Engineer: The target is an LXG domain-containing protein: MFSKTPVELLLKDFSNLLNKCQSCFDLVTTRRYNEYLAILTTAEAYALAEKAYIRCDQNVELQTQEVADFVNAFDEFYFELKQILFHDNDDLVSFAACLKRMQDEYEGLTASFDLL

The starting binder is a nanobody: EVQLVESGGGLVQPGRSLTLSCAASGSDDRFAQYGWYRQAPGKQRELVAAIGPHFTLYADSVKGRFTISRDNAKNSIYLQMNSLRPEDTALYYCARRVRGSGTYDYWGQGTQVTVSS

Predicted structure:
Amino acid sequence: MFSKTPVELLLKDFSNLLNKCQSCFDLVTTRRYNEYLAILTTAEAYALAEKAYIRCDQNVELQTQEVADFVNAFDEFYFELKQILFHDNDDLVSFAACLKRMQDEYEGLTASFDLL
Amino acid sequence: EVQLVESGGGLVQPGRSLTLSCAASGSDDRFAQYGWYRQAPGKQRELVAAIGPHFTLYADSVKGRFTISRDNAKNSIYLQMNSLRPEDTALYYCARRVRGSGTYDYWGQGTQVTVSS
């Protein structure tokens, strides 16, 4: 079995996180969504993010502005998600914009590494 | 409105240390990335270090010598500068980059660091 590079592992972490964030978005934007499931899915998203944070801390080559921009996009998405879940916030435009930003940052990262 | 006030600059000999401080006031933004930039006479302003909620970034020229840190209770950002060299001489600025902008929106007035033998 060939070992994976830190970049390959990080891109996988981000892909899993983005998929989970898409699930969170789909749940809370569906009418009569299951709050219990949405909260559990949100906690799973944060656990995936924490795994990625640890990988970045341990691998200097991952400490770039492009990686930071994806992490920042998730932090904003996660904040907006918690506002919807716990604070009766219904600003879905801002929430959708956060998810779109995560998608765009991920695509930029994958394109950057694929050129190598 | 955000205001950034730098302090801690001065004249030091090569090999010595300084700590720069940046007091941030105004609206709290938990997502903010703060950065230290520097500009030597006749040169372009360059990033020295940045800190966000979950990361730090350093210019290659300062890695291992400089440490950025953040004290959320004091709403302050610090730059510990060790093993200073004459080429570190510059006006050092604190700056704030807010959510998704790609640019730094707020800048301090700067604090001068001069490293001279």

Where do they meet?

Analyst: On a mostly helical target surface, where acidic Asp69, Asp75 and Glu76 lie among nonpolar residues such as Ala68, Val71 and Phe79. The binder reaches it with Arg30, Phe31 and Gln33 in CDR1, His54, Phe55 and Leu57 in CDR2, and Arg97 and Arg99 in CDR3. Numbering is sequential along each chain, with no antibody scheme. All structures and binding effects here are computed, not measured.

Engineer: What is the expected outcome of G52L with V98D, relative to the start?

Analyst: Likely much improved binding, so this becomes the working design. In CDR2, Gly52 has no stable contact, whereas leucine rests against the target's Asn72. CDR3 position 98 makes no lasting contact as valine or aspartate. The binder's Phe31 also gains a backbone hydrogen bond to target Asn72 and its Phe55 reaches target Gln63, while its Arg97 leaves target Gln65. Leucine may fill a gap, but this round cannot separate the two mutations.

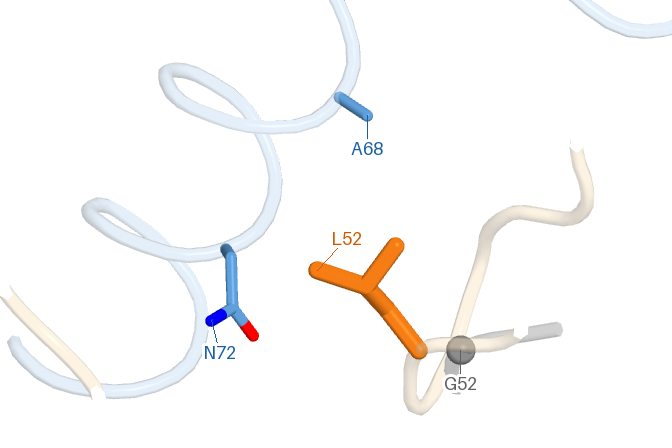
G52L beside target Ala68 and Asn72, with the old residue gray, the new side chain orange and target residues blue. Here and below, any dashes link polar atoms that lie close in one sampled model; the text counts only contacts that most of the models share.

Engineer: What's the binding outcome of H54A?

Analyst: A large predicted reduction. His54 in CDR2 lies against the target's Tyr53 and Asp75 and hydrogen-bonds to that aspartate. The alanine variant has no reliable pose, plausibly because a methyl group replaces neither the ring nor the bond.

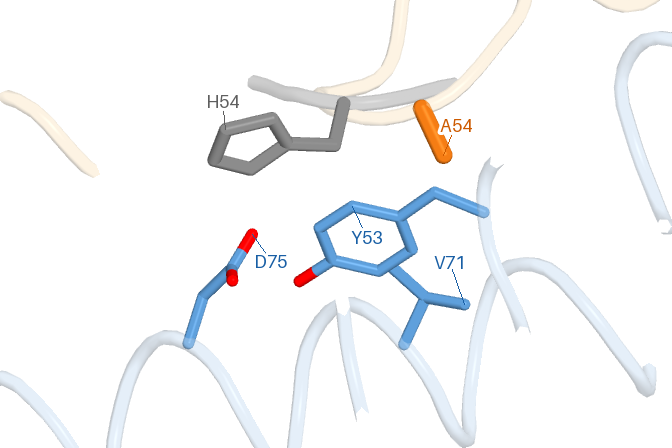
H54A with target Tyr53, Val71 and Asp75.

Engineer: Predict the consequence of R99S for target engagement.

Analyst: Probably stronger engagement, and the working design takes it up. Arg99 in CDR3 leans on the target's Glu76 and forms a salt bridge with it; serine makes a hydrogen bond there instead. A short polar side chain may satisfy that carboxylate without the cost of immobilising a long, flexible one.

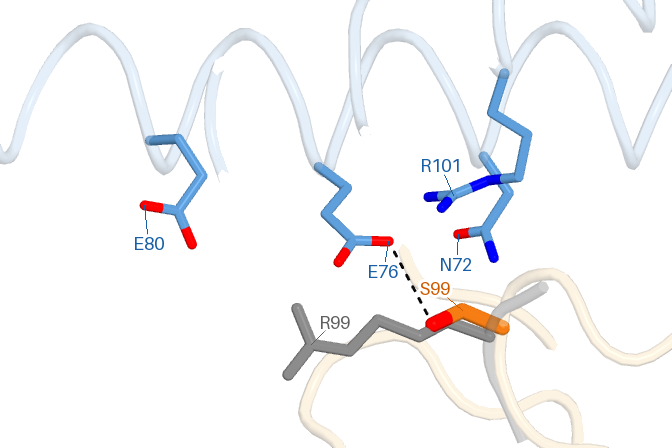
R99S with target Asn72, Glu76, Glu80 and Arg101.

Engineer: Is Q33T harmful or helpful?

Analyst: Very harmful, by prediction. Gln33 in CDR1 hydrogen-bonds to the target's Gln65, and with threonine the binder cannot be placed with confidence. Threonine is also polar, but probably too short to span that distance.

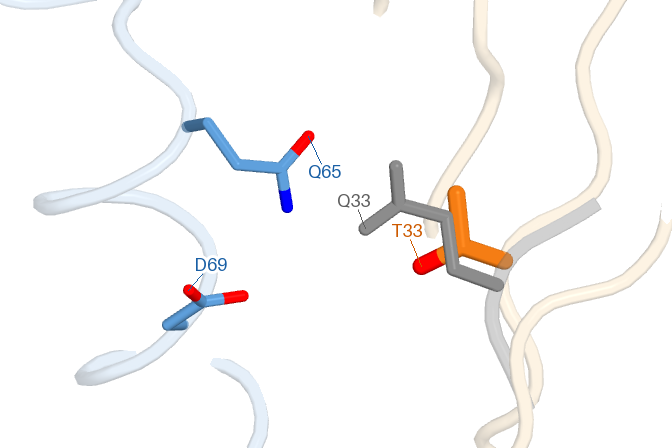
Q33T with target Gln65 and Asp69.

Engineer: How does R97F affect recognition of the target?

Analyst: Predicted recognition suffers badly. Arg97 in CDR3 forms a salt bridge with the target's Asp69. Phenylalanine gives no dependable pose, presumably because its ring offers bulk without a charge to pair with the acid.

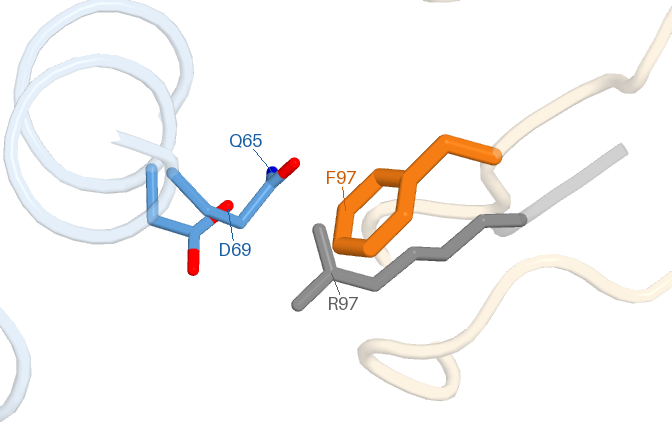
R97F with target Gln65 and Asp69.

Engineer: Report the expected outcome of R30Y relative to the working design.

Analyst: Likely comparable, so Arg30 stays. This CDR1 arginine touches the target's Phe79, while tyrosine finds no consistent partner. That suggests the contact contributes little.

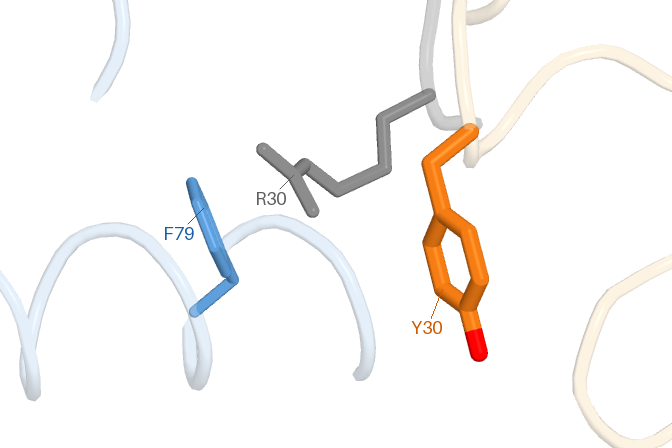
R30Y with target Phe79.

Engineer: What does F55D do to binding?

Analyst: It brings a steep computed reduction. In the working design, Phe55 of CDR2 nestles among the target's Cys56, Gln63, Val67, Ala68 and Val71. Aspartate leaves the pose uncertain. Burying a small charged group in this largely hydrophobic patch would probably cost both packing and hydration.

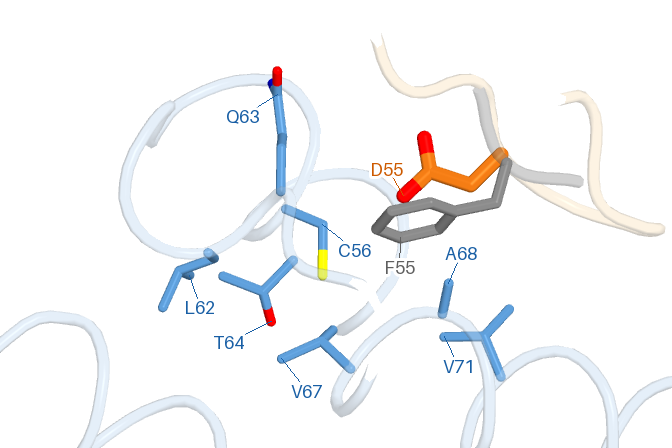
F55D laid onto the earlier design's pose, with target Cys56, Gln63, Val67, Ala68 and Val71.

Engineer: Predict target engagement with H54M and F55I together.

Analyst: Probably far weaker. These CDR2 rings supply the hydrogen bond to target Asp75 and cover the hydrophobic patch, and no trustworthy pose emerges without them. Methionine cannot donate that bond, and isoleucine lacks a broad flat face, but either mutation or both could be responsible.

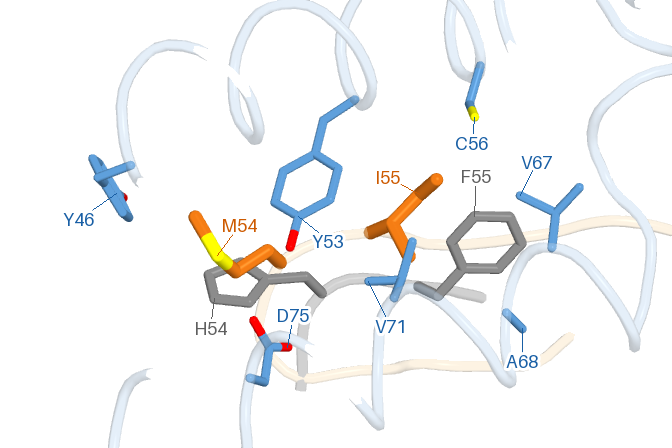
H54M and F55I with target residues including Tyr53, Cys56, Val67, Val71 and Asp75.

Engineer: Does R97I help or harm?

Analyst: It is expected to harm greatly. Isoleucine cannot keep this CDR3 position's salt bridge to target Asp69, and the binding arrangement is unresolved. Aromatic and aliphatic replacements fare alike, which points to a need for arginine's charge and reach.

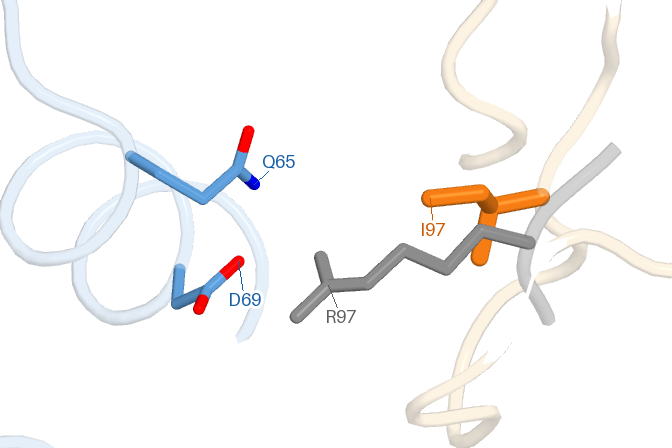
R97I with target Gln65 and Asp69.

Engineer: What is the effect of L52F on recognition?

Analyst: Modelled recognition suffers. Leu52 in CDR2 sits against the target's Asn72, whereas phenylalanine meets the target's Ala68 instead. The larger, rigid ring seems to suit the space less well, so leucine stays.

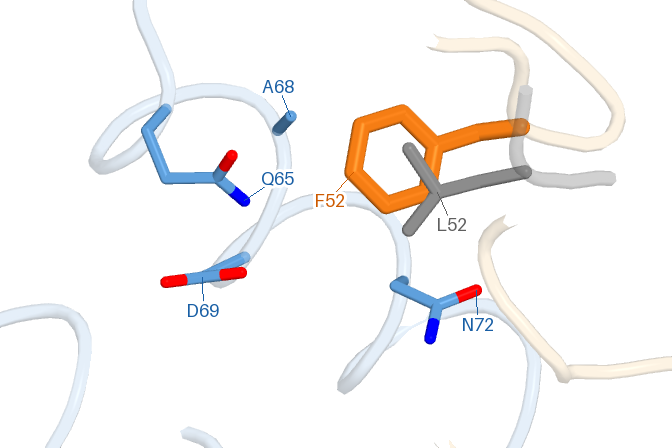
L52F with target Gln65, Ala68, Asp69 and Asn72.

Engineer: How is F55T expected to compare with the working design?

Analyst: Likely severely impaired. The CDR2 ring spanning the target patch from Cys56 to Val71 is gone, and no convincing pose remains. Threonine is uncharged, so the shortcoming it shares with aspartate is probably too little hydrophobic surface.

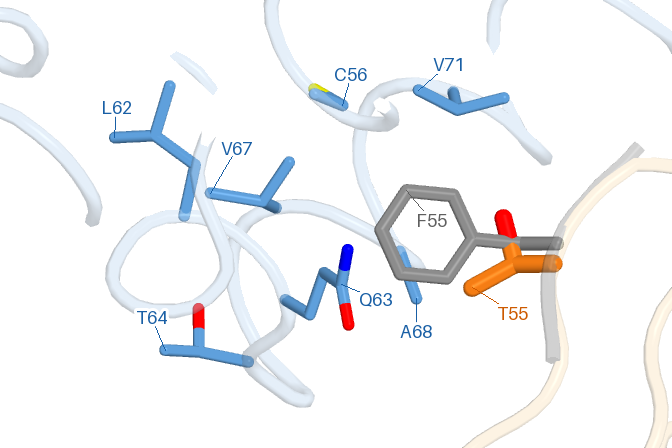
F55T with target residues including Cys56, Gln63, Val67, Ala68 and Val71.

Engineer: What's the binding outcome of F31Y?

Analyst: A predicted reduction. Either CDR1 ring lies against the target's Asp75, Glu76 and Phe79, and the backbone hydrogen bond to target Asn72 persists. Elsewhere, binder Phe55 loses touch with target Val71. The added hydroxyl may shift the binder, though the contacts at position 31 don't explain the result.

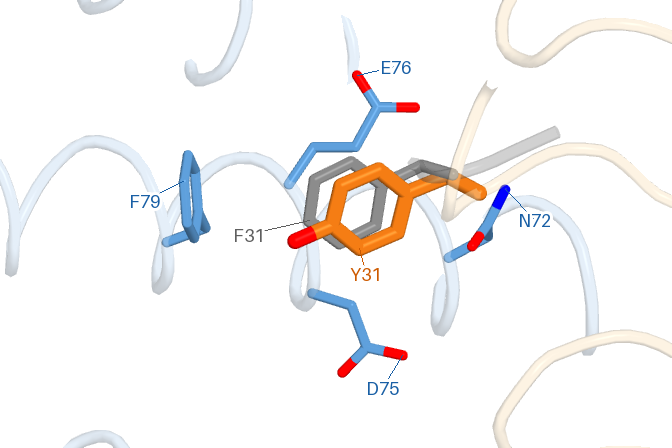
F31Y with target Asn72, Asp75, Glu76 and Phe79.

Engineer: Predict the consequence of P53W for engagement.

Analyst: Probably much weaker engagement. Pro53 in CDR2 only grazes the target's Asn72 and Asp75, while tryptophan presses against that aspartate. Binder Leu52 moves from target Asn72 to Ala68, and binder Arg97 regains target Gln65. The same change of partner accompanies L52F, so the bulk, or the loss of proline's rigidity, may be displacing the loop.

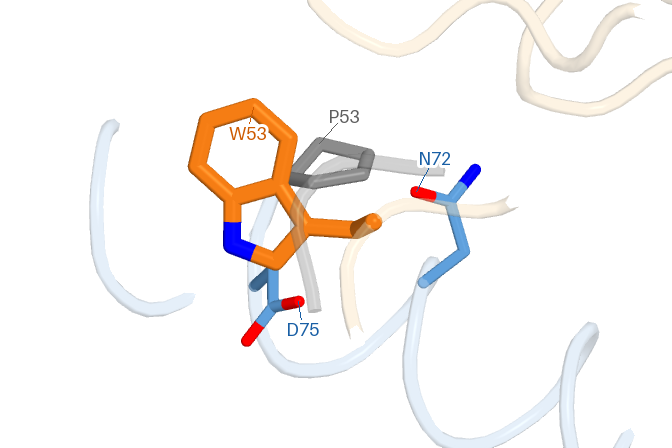
P53W with target Asn72 and Asp75.

Engineer: Is F31E with S99Y harmful or helpful?

Analyst: Strongly harmful, the prediction says. Phe31 in CDR1 and Ser99 in CDR3 both contact the target's Glu76, and the double variant has no credible placement. Glutamate would bring negative charge to an acidic surface, and tyrosine might crowd serine's spot, but their separate effects are unknown.

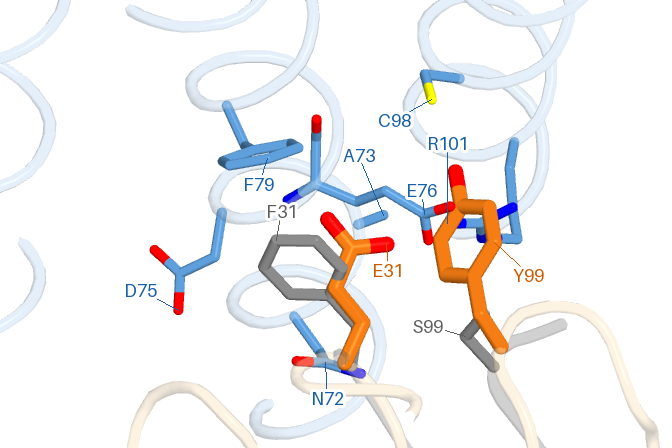
F31E and S99Y laid onto the earlier design's pose, with target Asn72, Asp75, Glu76, Phe79 and Arg101.

Engineer: How well does the binder recognise the target with L52K and P53Q?

Analyst: Recognition is predicted to fall sharply. Both original CDR2 residues meet the target's Asn72, proline only lightly, and the variant's pose is too uncertain to assign contacts. Lysine puts a charge where leucine packs, and glutamine may loosen the loop. Neither can be singled out.

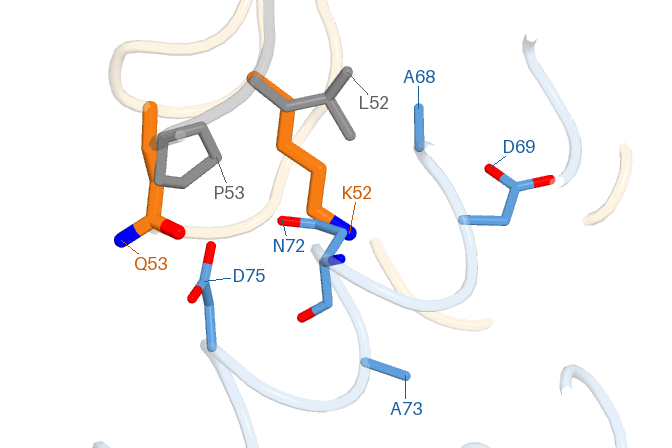
L52K and P53Q laid onto the earlier design's pose, with target Ala68, Asp69, Asn72 and Asp75.

Engineer: Report the expected outcome of G102K relative to the working design.

Analyst: Likely improved, and the mutation is kept. Gly102 in CDR3 has no persistent contact, whereas lysine forms salt bridges with the target's Asp69 and Glu105. Its long, positive side chain appears to reach acids that glycine cannot engage.

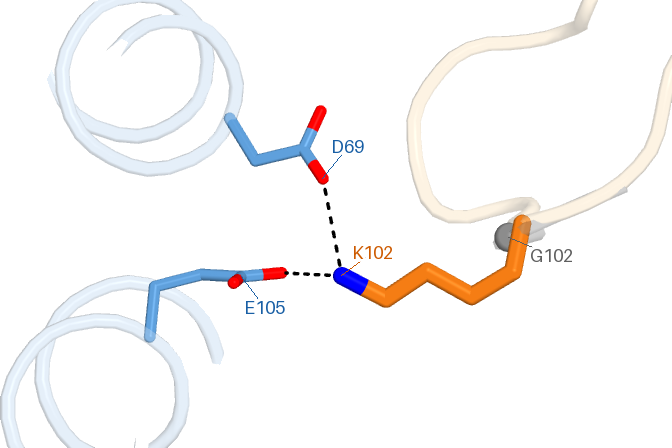
G102K with target Asp69 and Glu105.

Engineer: Which design comes out best overall?

Analyst: The one carrying G52L, V98D, R99S and G102K. It is predicted to bind far better than the start, with a confidently modelled interface: EVQLVESGGGLVQPGRSLTLSCAASGSDDRFAQYGWYRQAPGKQRELVAAILPHFTLYADSVKGRFTISRDNAKNSIYLQMNSLRPEDTALYYCARRDSGSKTYDYWGQGTQVTVSS

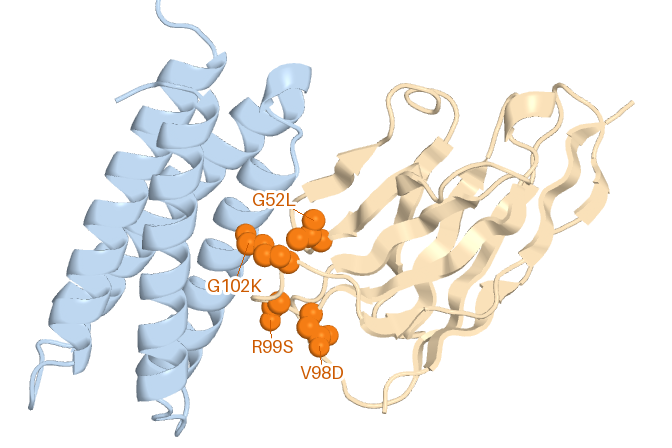
The whole final complex, with the target pale blue, the binder pale orange and side chains that differ from the start as orange spheres.

Engineer: What does this target want from a binder?

Analyst: The predictions favor two binder phenylalanines: Phe55 on the hydrophobic patch around target Val67, Ala68 and Val71, and Phe31 against target Asp75, Glu76 and Phe79. They also favor leucine at binder position 52, with compact Pro53 beside it. Binder Leu57 adds packing along target Gln63 to Gln65 and Ala68, though no round varies it.

The preferred hydrogen-bonding residues are binder His54 for target Asp75, binder Gln33 for target Gln65, and the small binder Ser99 for target Glu76. Long positive side chains are favored at binder positions 97 and 102, facing target Asp69 and, for the lysine, Glu105. Charge seems to need careful placement, since serine outdoes arginine at position 99. Binder position 30 looks tolerant, and the contribution of its Asp98 is unresolved.

On the binder, the predictions argue against small or charged replacements for Phe55, hydrophobic ones for Arg97, shortening Gln33 or His54, bulky rings at 52 or 53, and even an added hydroxyl on Phe31.